# Mutating a minibinder against the flagellar protein FliT

The target was the flagellar protein FliT from Bacillales.

Target sequence: MSVDDYLDLLNYAKAINDGQWQADIIERLKNLPAASAQKQREESVRELWVQFDDVNAVLVELFNKLRENEPTEDQNSLKEKIWELKLERIRLAKRIQSKYIGIR

Starting binder sequence: SSDDDEEEILAEIARAAVEAYRESGGDPDAFRRSFLRRVGGEIGDDPEARISFLRALLPVAEKFRDDPEVFFALQLVFDVVSDLLLQ

The two are predicted to dock like this:
Amino acid sequence: MSVDDYLDLLNYAKAINDGQWQADIIERLKNLPAASAQKQREESVRELWVQFDDVNAVLVELFNKLRENEPTEDQNSLKEKIWELKLERIRLAKRIQSKYIGIR
Amino acid sequence: SSDDDEEEILAEIARAAVEAYRESGGDPDAFRRSFLRRVGGEIGDDPEARISFLRALLPVAEKFRDDPEVFFALQLVFDVVSDLLLQ
């Protein structure tokens, strides 16, 4: 519900002289930035966890592929991909860790 | 049973990981030395066993997402074992 929607409701509450409803709408308007920031933070953490889970799963499969491939296969390409994902995993882990500690 | 044995090994490794994490303060090099001192022989040298261990570690670590000390200790275990696979 947008700020414009709350302002329309406030105008209606004023029109019918509902003082409690007016107070409730004003309180919701005061809290909009905080509620939006909390929701955005929760979605950001969820996205980080999805990315982290995906990287972990791909790493395990790449290690499995490295072990199954013949020595003449392009193992340098597999190892380069593994190193890229290990770095990405570290970056994601640090971002997730900052969400636990970054409250201060 | 084999399921019970796996759970006991993972629990022992998780305890060792937390102790190594506390001792190292989260420093990756110090963690690696402390963790391998505690359980290095139990991980073994077989690459297939190491890959299976990493695969089994993922759902265990997921269970501890709300416990940062345990979760990040297990993440460092993942890093140590994955480094061994690249040697």

Every structure and binding effect described here was computed rather than measured.

## Round 1: L85→F and L86→D

Together, L85→F and L86→D, in binder helix 4, were predicted to diminish binding greatly. F85 kept leucine's contact with target F63. L86 had nestled among target F63, I82, W83 and K86, whereas D86 made only a salt bridge to K86. That ion pair was probably poor compensation for the lost hydrophobic contact, though the bulkier F85 may have contributed. The starting design remained the current lead.

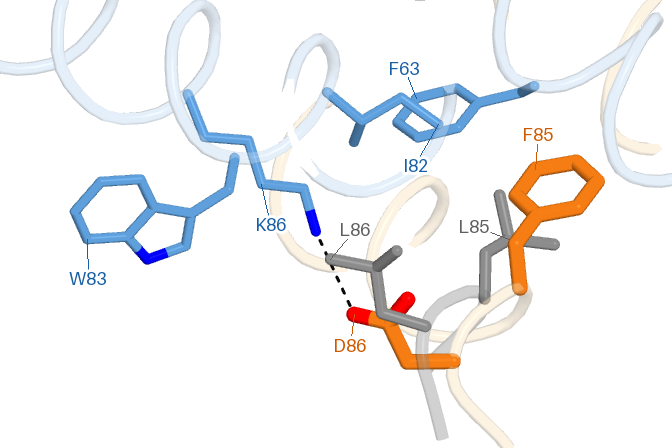
L85→F and L86→D beside target F63, I82, W83 and K86, with old side chains gray, new ones orange and target residues blue. Each close-up shows one of several predicted models, with close polar atoms joined by dashes; the text counts only contacts that most of the models share.

## Round 2: I51→L

I51→L, in binder helix 3, was predicted to leave binding essentially unchanged. Both side chains lay against target F63, N64 and R67, suggesting that this spot accepts either branching pattern. I51 stayed.

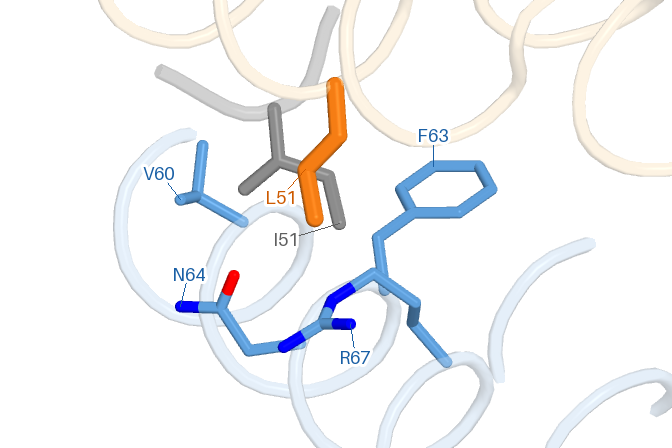
I51→L with target V60, F63, N64 and R67.

## Round 3: R65→F

With R65→F, in the loop before helix 4, the binder was predicted to bind worse. Phenylalanine kept the contact with target W49 and the backbone hydrogen bond to target Y100, and also reached target R46. It could not reproduce arginine's salt bridge to target D53, a plausible reason for the decline. R65 was retained.

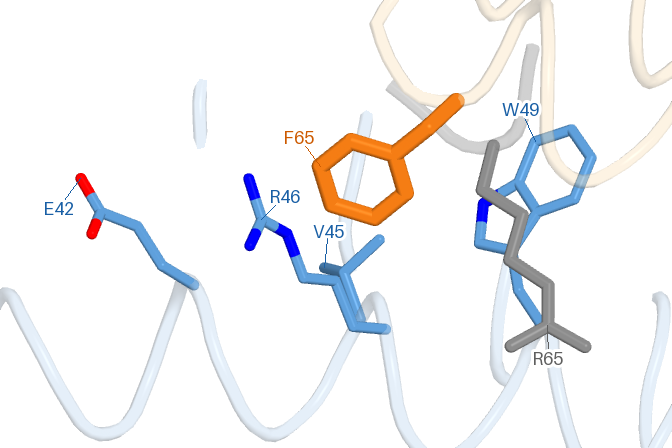
R65→F near target E42, V45, R46 and W49, with the old binder superimposed on the new pose.

## Round 4: I9→R

The helix 1 mutation I9→R was computed to be neutral. Neither side chain made lasting contact with FliT, so the added charge had no evident partner there. It was not kept.

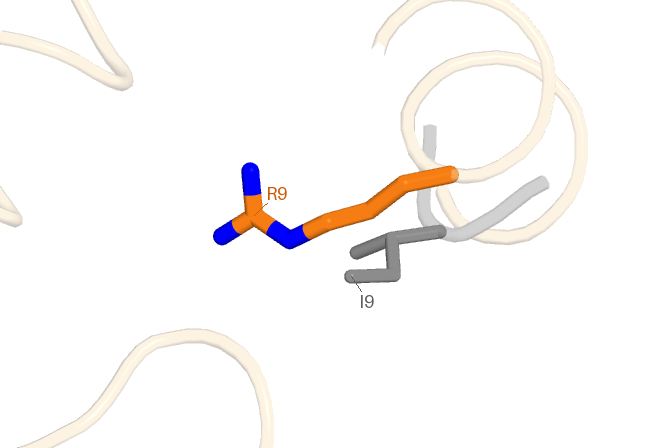
I9→R, with no target residue near enough to show.

## Round 5: R55→E

Reversing a charge in helix 3, R55→E was predicted to improve binding. Arginine had touched target V60 and paired with target E61; glutamate instead formed a salt bridge with target R67. An acid seems better suited to this neighborhood, although contacts also shifted elsewhere: binder Y21 gained a hydrogen bond to target Q97, and binder F72 and Q75 reached target A93. This design became the current lead.

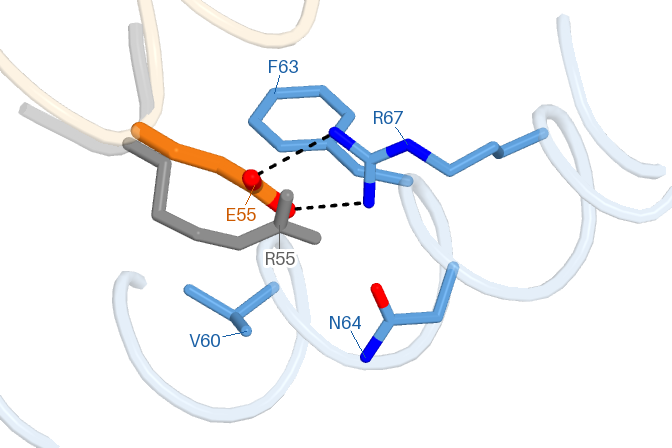
R55→E with target V60, F63, N64 and R67, the old binder overlaid on the new pose.

## Round 6: P47→A and E48→A

The helix 3 pair P47→A and E48→A was expected to reduce affinity. Position 47 had no persistent target contact before or after. E48, however, had rested against target R67 and formed a salt bridge with it, and alanine did neither. That loss was the likelier cause, though this round could not separate the mutations. Both were discarded.

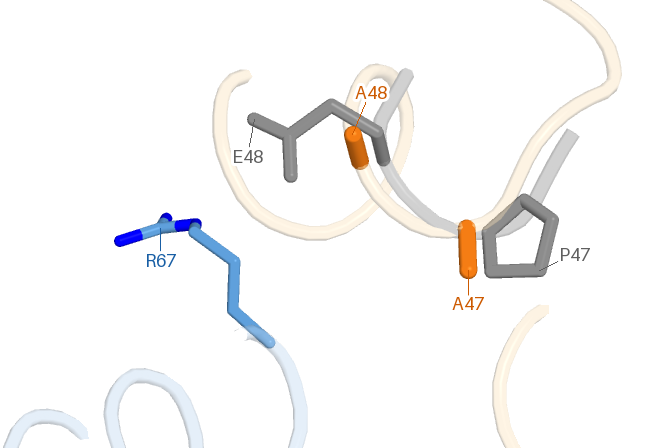
P47→A and E48→A beside target R67.

## Round 7: E48→S

E48→S was predicted to impair binding. Serine only grazed target R67, and the salt bridge disappeared. A short, uncharged polar group apparently could not substitute for glutamate's reach and charge, so the current lead kept E48.

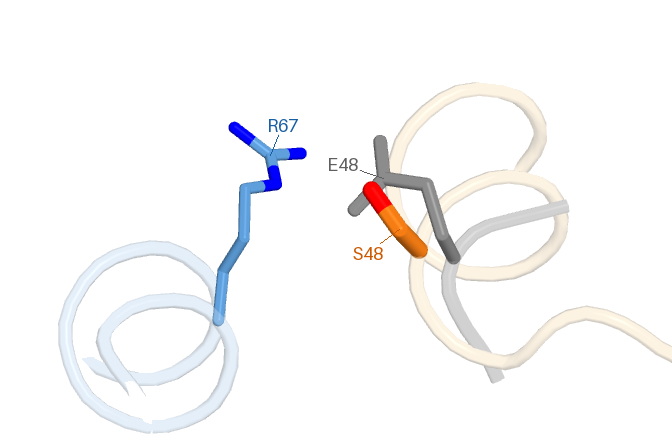
E48→S beside target R67.

## Round 8: R65→L and D79→N

Combining R65→L with D79→N in helix 4 was computed to be strongly unfavorable. L65 preserved the contacts with target W49 and Y100 but, like F65, lost the salt bridge to target D53. N79 gave up aspartate's salt bridge to target K86 and merely brushed K86, R89 and I90. Binder E55 also parted from target R67. With losses spread across the interface, neither mutation could be blamed alone, and neither was kept.

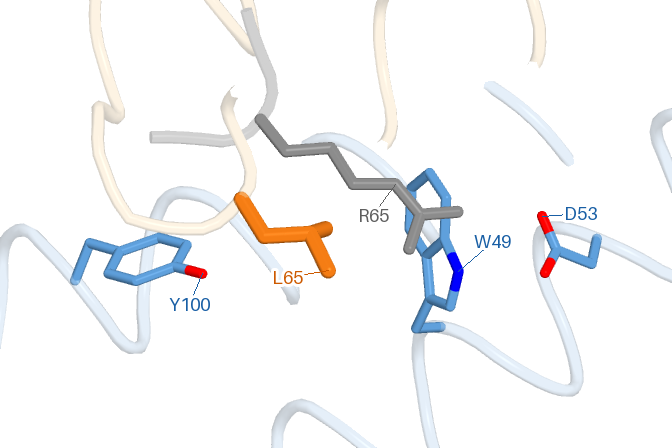
R65→L with target W49, D53 and Y100.

## Round 9: E48→A

On its own, E48→A was predicted to diminish binding. Alanine lost both the side-chain contact and the salt bridge with target R67, while other contacts held. This mutation was therefore enough to account for a decline like that in round 6, and E48 stayed.

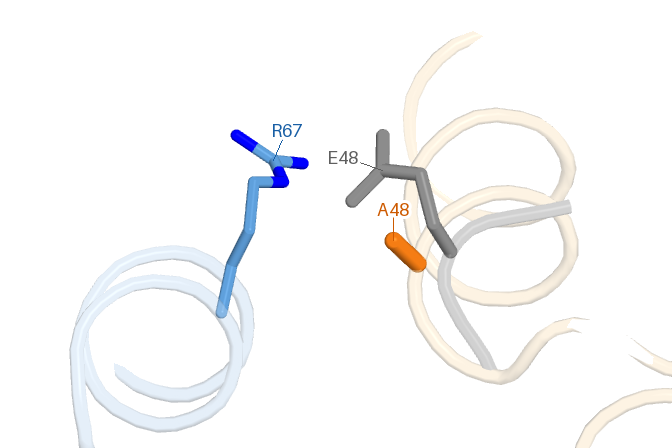
E48→A beside target R67.

## Round 10: E42→L and E55→R

A binder carrying E42→L and E55→R was predicted to bind worse. Its position 42, in helix 2, stayed clear of the target either way. The restored R55 touched target V60 again but lacked glutamate's salt bridge to target R67. This mirrored round 5 and pointed to position 55, without excluding an effect of L42. The current lead stood.

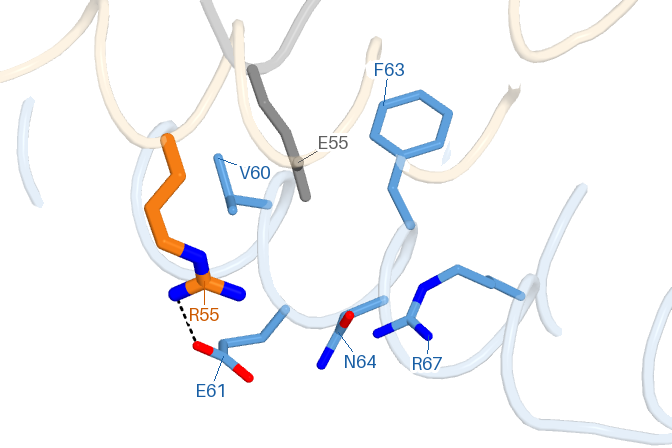
E55→R with target V60, E61, F63, N64 and R67.

## Round 11: F72→L and F78→E

F72→L and F78→E, both in helix 4, were expected to reduce affinity sharply. F72 had covered target A93, K94 and Q97, and F78 had met target L59, F63 and R89. The mutant could not be placed reliably on FliT, so its contacts were unknown. Shrinking one aromatic side chain and putting a charge beside hydrophobic residues could each have been costly. Both phenylalanines stayed.

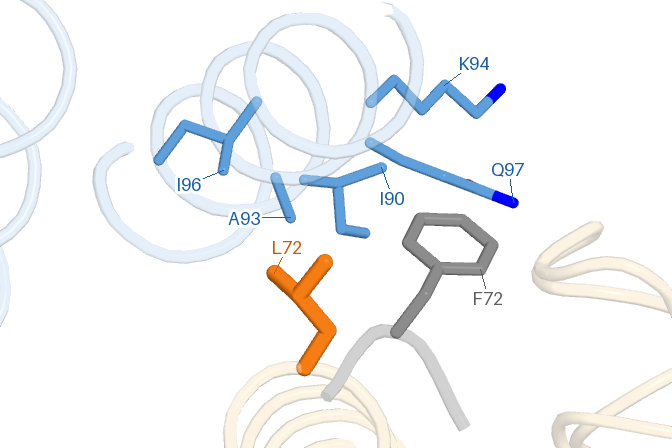
F72→L with target I90, A93, K94, I96 and Q97.

## Round 12: P47→A and D79→N

Made together, P47→A and D79→N were predicted to boost binding. Position 47 still had no lasting target contact, while N79 replaced aspartate's salt bridge to target K86 with a hydrogen bond. These contacts did not readily explain the gain. Each mutation had previously appeared in an unfavorable pair, and neither was tested alone, so the credit could not be divided. Both entered the current lead.

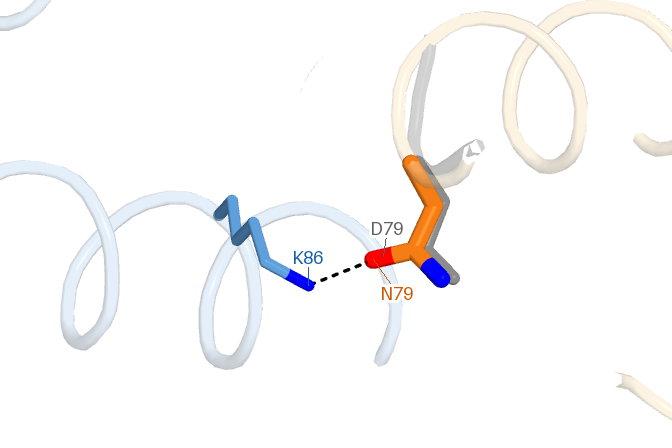
D79→N beside target K86.

## Round 13: D46→S

Predicted binding hardly moved with D46→S, in the loop before helix 3. Neither residue engaged FliT consistently, and binder F71 lost its contact with target A93 at no apparent cost. D46 was kept.

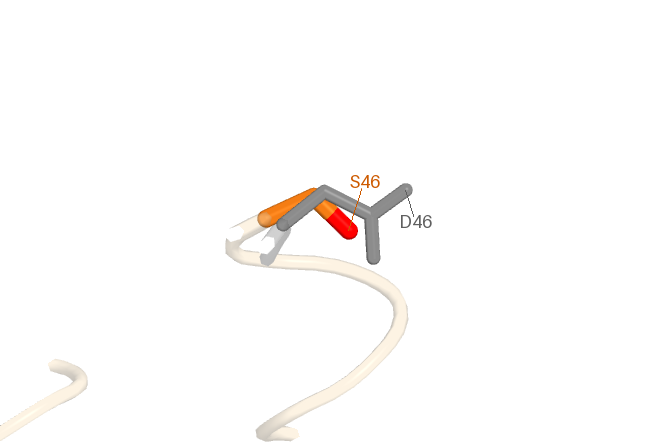
D46→S, with no target residue close enough to draw.

## Round 14: D83→E and L85→S

The helix 4 mutations D83→E and L85→S were computed to be unfavorable. E83 maintained the salt bridge to target K86 and added contact with target W83. Serine, by contrast, lost leucine's hold on target F63 and L66, and binder L86 slipped off target K86. The missing hydrophobic contact probably outweighed anything the longer acid offered. The pair was rejected.

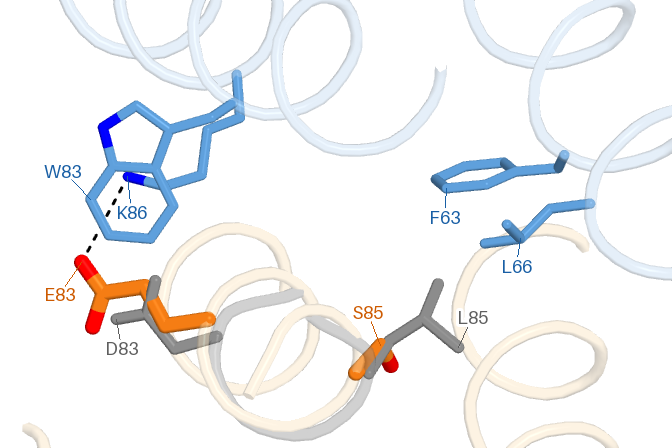
D83→E and L85→S with target F63, L66, W83 and K86.

## Round 15: S2→L and A49→S

S2→L in helix 1 and A49→S in helix 3 were predicted to have little net effect on binding. Both positions lacked stable target contacts before and after. Elsewhere, binder F72 traded target I90 and K94 for I96, with no evident benefit. Neither mutation was carried forward.

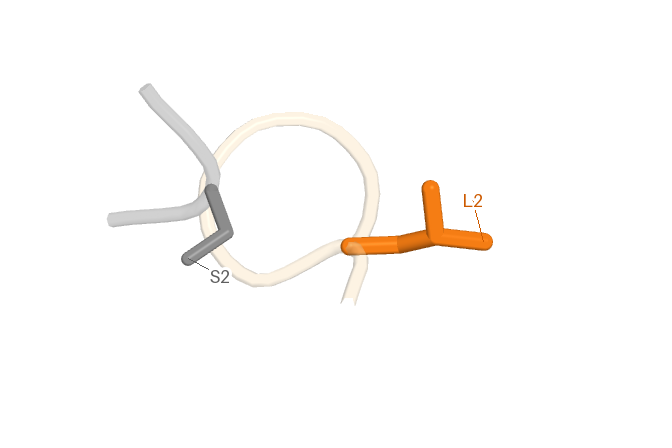
S2→L, with the old binder superimposed on the new pose and no target residue near enough to show.

## Round 16: D66→G

The loop mutation D66→G was expected to leave affinity about the same. Aspartate had only skimmed target Y100, and glycine lost even that, suggesting that so marginal a contact contributed little. The current lead was unchanged.

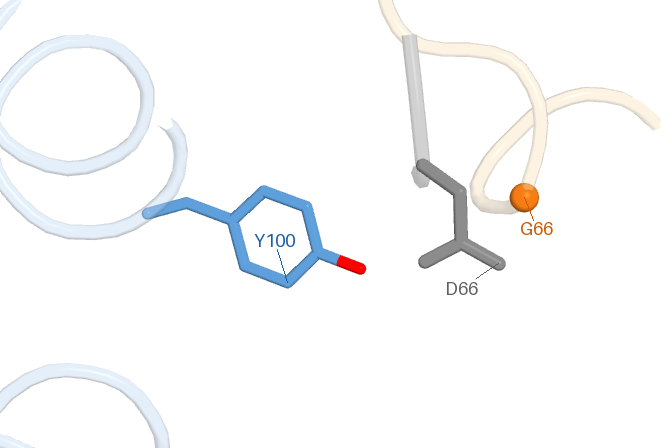
D66→G near target Y100.

## Round 17: E8→R

E8→R, in helix 1, was computed to be neither favorable nor unfavorable. Unlike the charge reversal at position 55, this one involved no sustained contact with FliT, which probably explains the indifference. E8 remained.

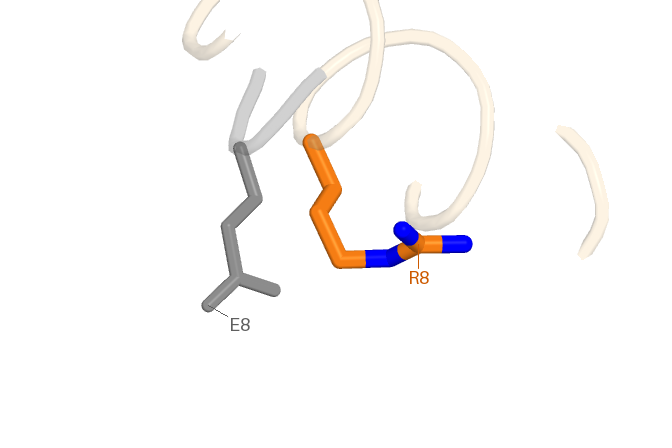
E8→R, with the old binder overlaid on the new pose and no target residue within drawing range.

## Round 18: F72→A and D83→L

Pairing F72→A with D83→L in helix 4 was predicted to impair binding severely. F72 had spanned target I90, A93, K94 and Q97, whereas alanine scarcely reached Q97. L83 touched target W83 but surrendered the salt bridge to target K86, and binder N79 and L86 lost their K86 contacts too. Either the missing ring or the disruption around K86 could have been responsible. Both mutations were dropped.

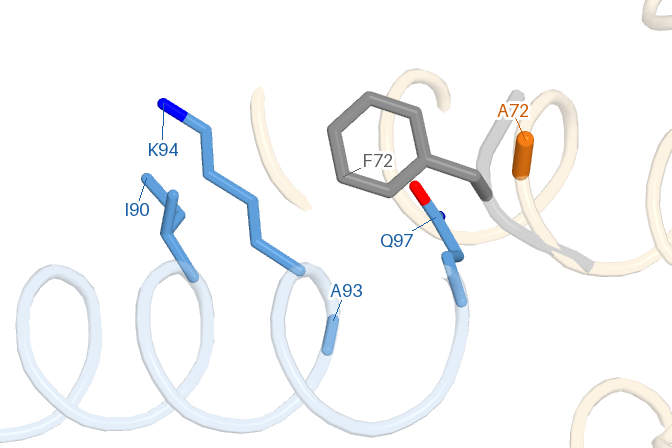
F72→A with target I90, A93, K94 and Q97.

## Round 19: L54→F

Enlarging a helix 3 side chain with L54→F was expected to reduce affinity. The ring kept leucine's contact with target F63 and added target V60, but binder E48 and E55 both lost their salt bridges to target R67. The extra bulk may have displaced the helix, trading those ion pairs for a modest hydrophobic gain. L54 stayed.

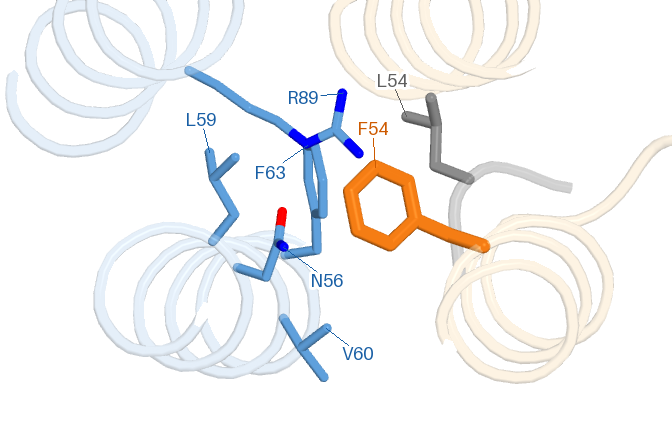
L54→F with target N56, L59, V60, F63 and R89.

## The final design

The best design came from round 12 and carried P47→A, R55→E and D79→N. It was predicted to bind far better than the starting design, with a confidently modelled interface.

Final binder sequence: SSDDDEEEILAEIARAAVEAYRESGGDPDAFRRSFLRRVGGEIGDDAEARISFLEALLPVAEKFRDDPEVFFALQLVFNVVSDLLLQ

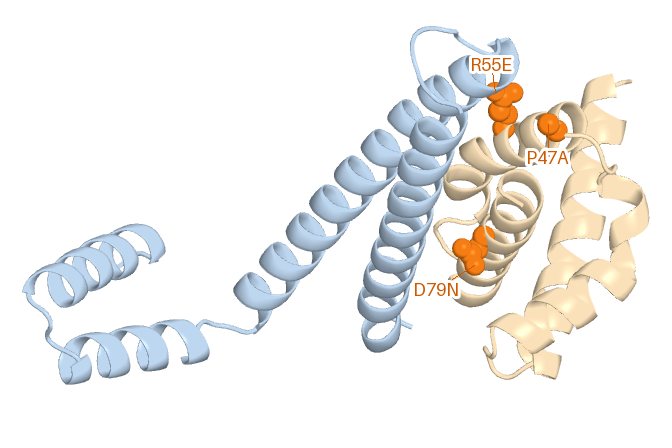
The final complex, with FliT pale blue, the binder pale orange and the side chains that differ from the start as orange spheres.

## What FliT wants from a binder

The predictions favored hydrophobic coverage of FliT's helices. Binder I51, L54, F78 and L85 surrounded target F63, binder L86 met target I82 and W83, and binder F71 and F72 covered the surface from target W49 and F52 to Q97. Position 51 accepted isoleucine or leucine, while position 54 preferred leucine to phenylalanine. Smaller side chains at 72 and polar ones at 78, 85 or 86 look best avoided, although all were tested only in paired mutations.

Among polar contacts, the clearest predicted preference was for glutamates at binder positions 48 and 55, both facing target R67. Target K86 was well served by an acid at binder position 83 and a hydrogen-bonding asparagine at 79, the latter adopted together with A47. Arginine was favored over hydrophobic replacements at binder position 65, beside target W49, though its salt bridge to target D53 was absent from the final model.

Mutations confined to positions with little or no target contact made little predicted difference, and added contact was no advantage when it came at the expense of the salt bridges to target R67.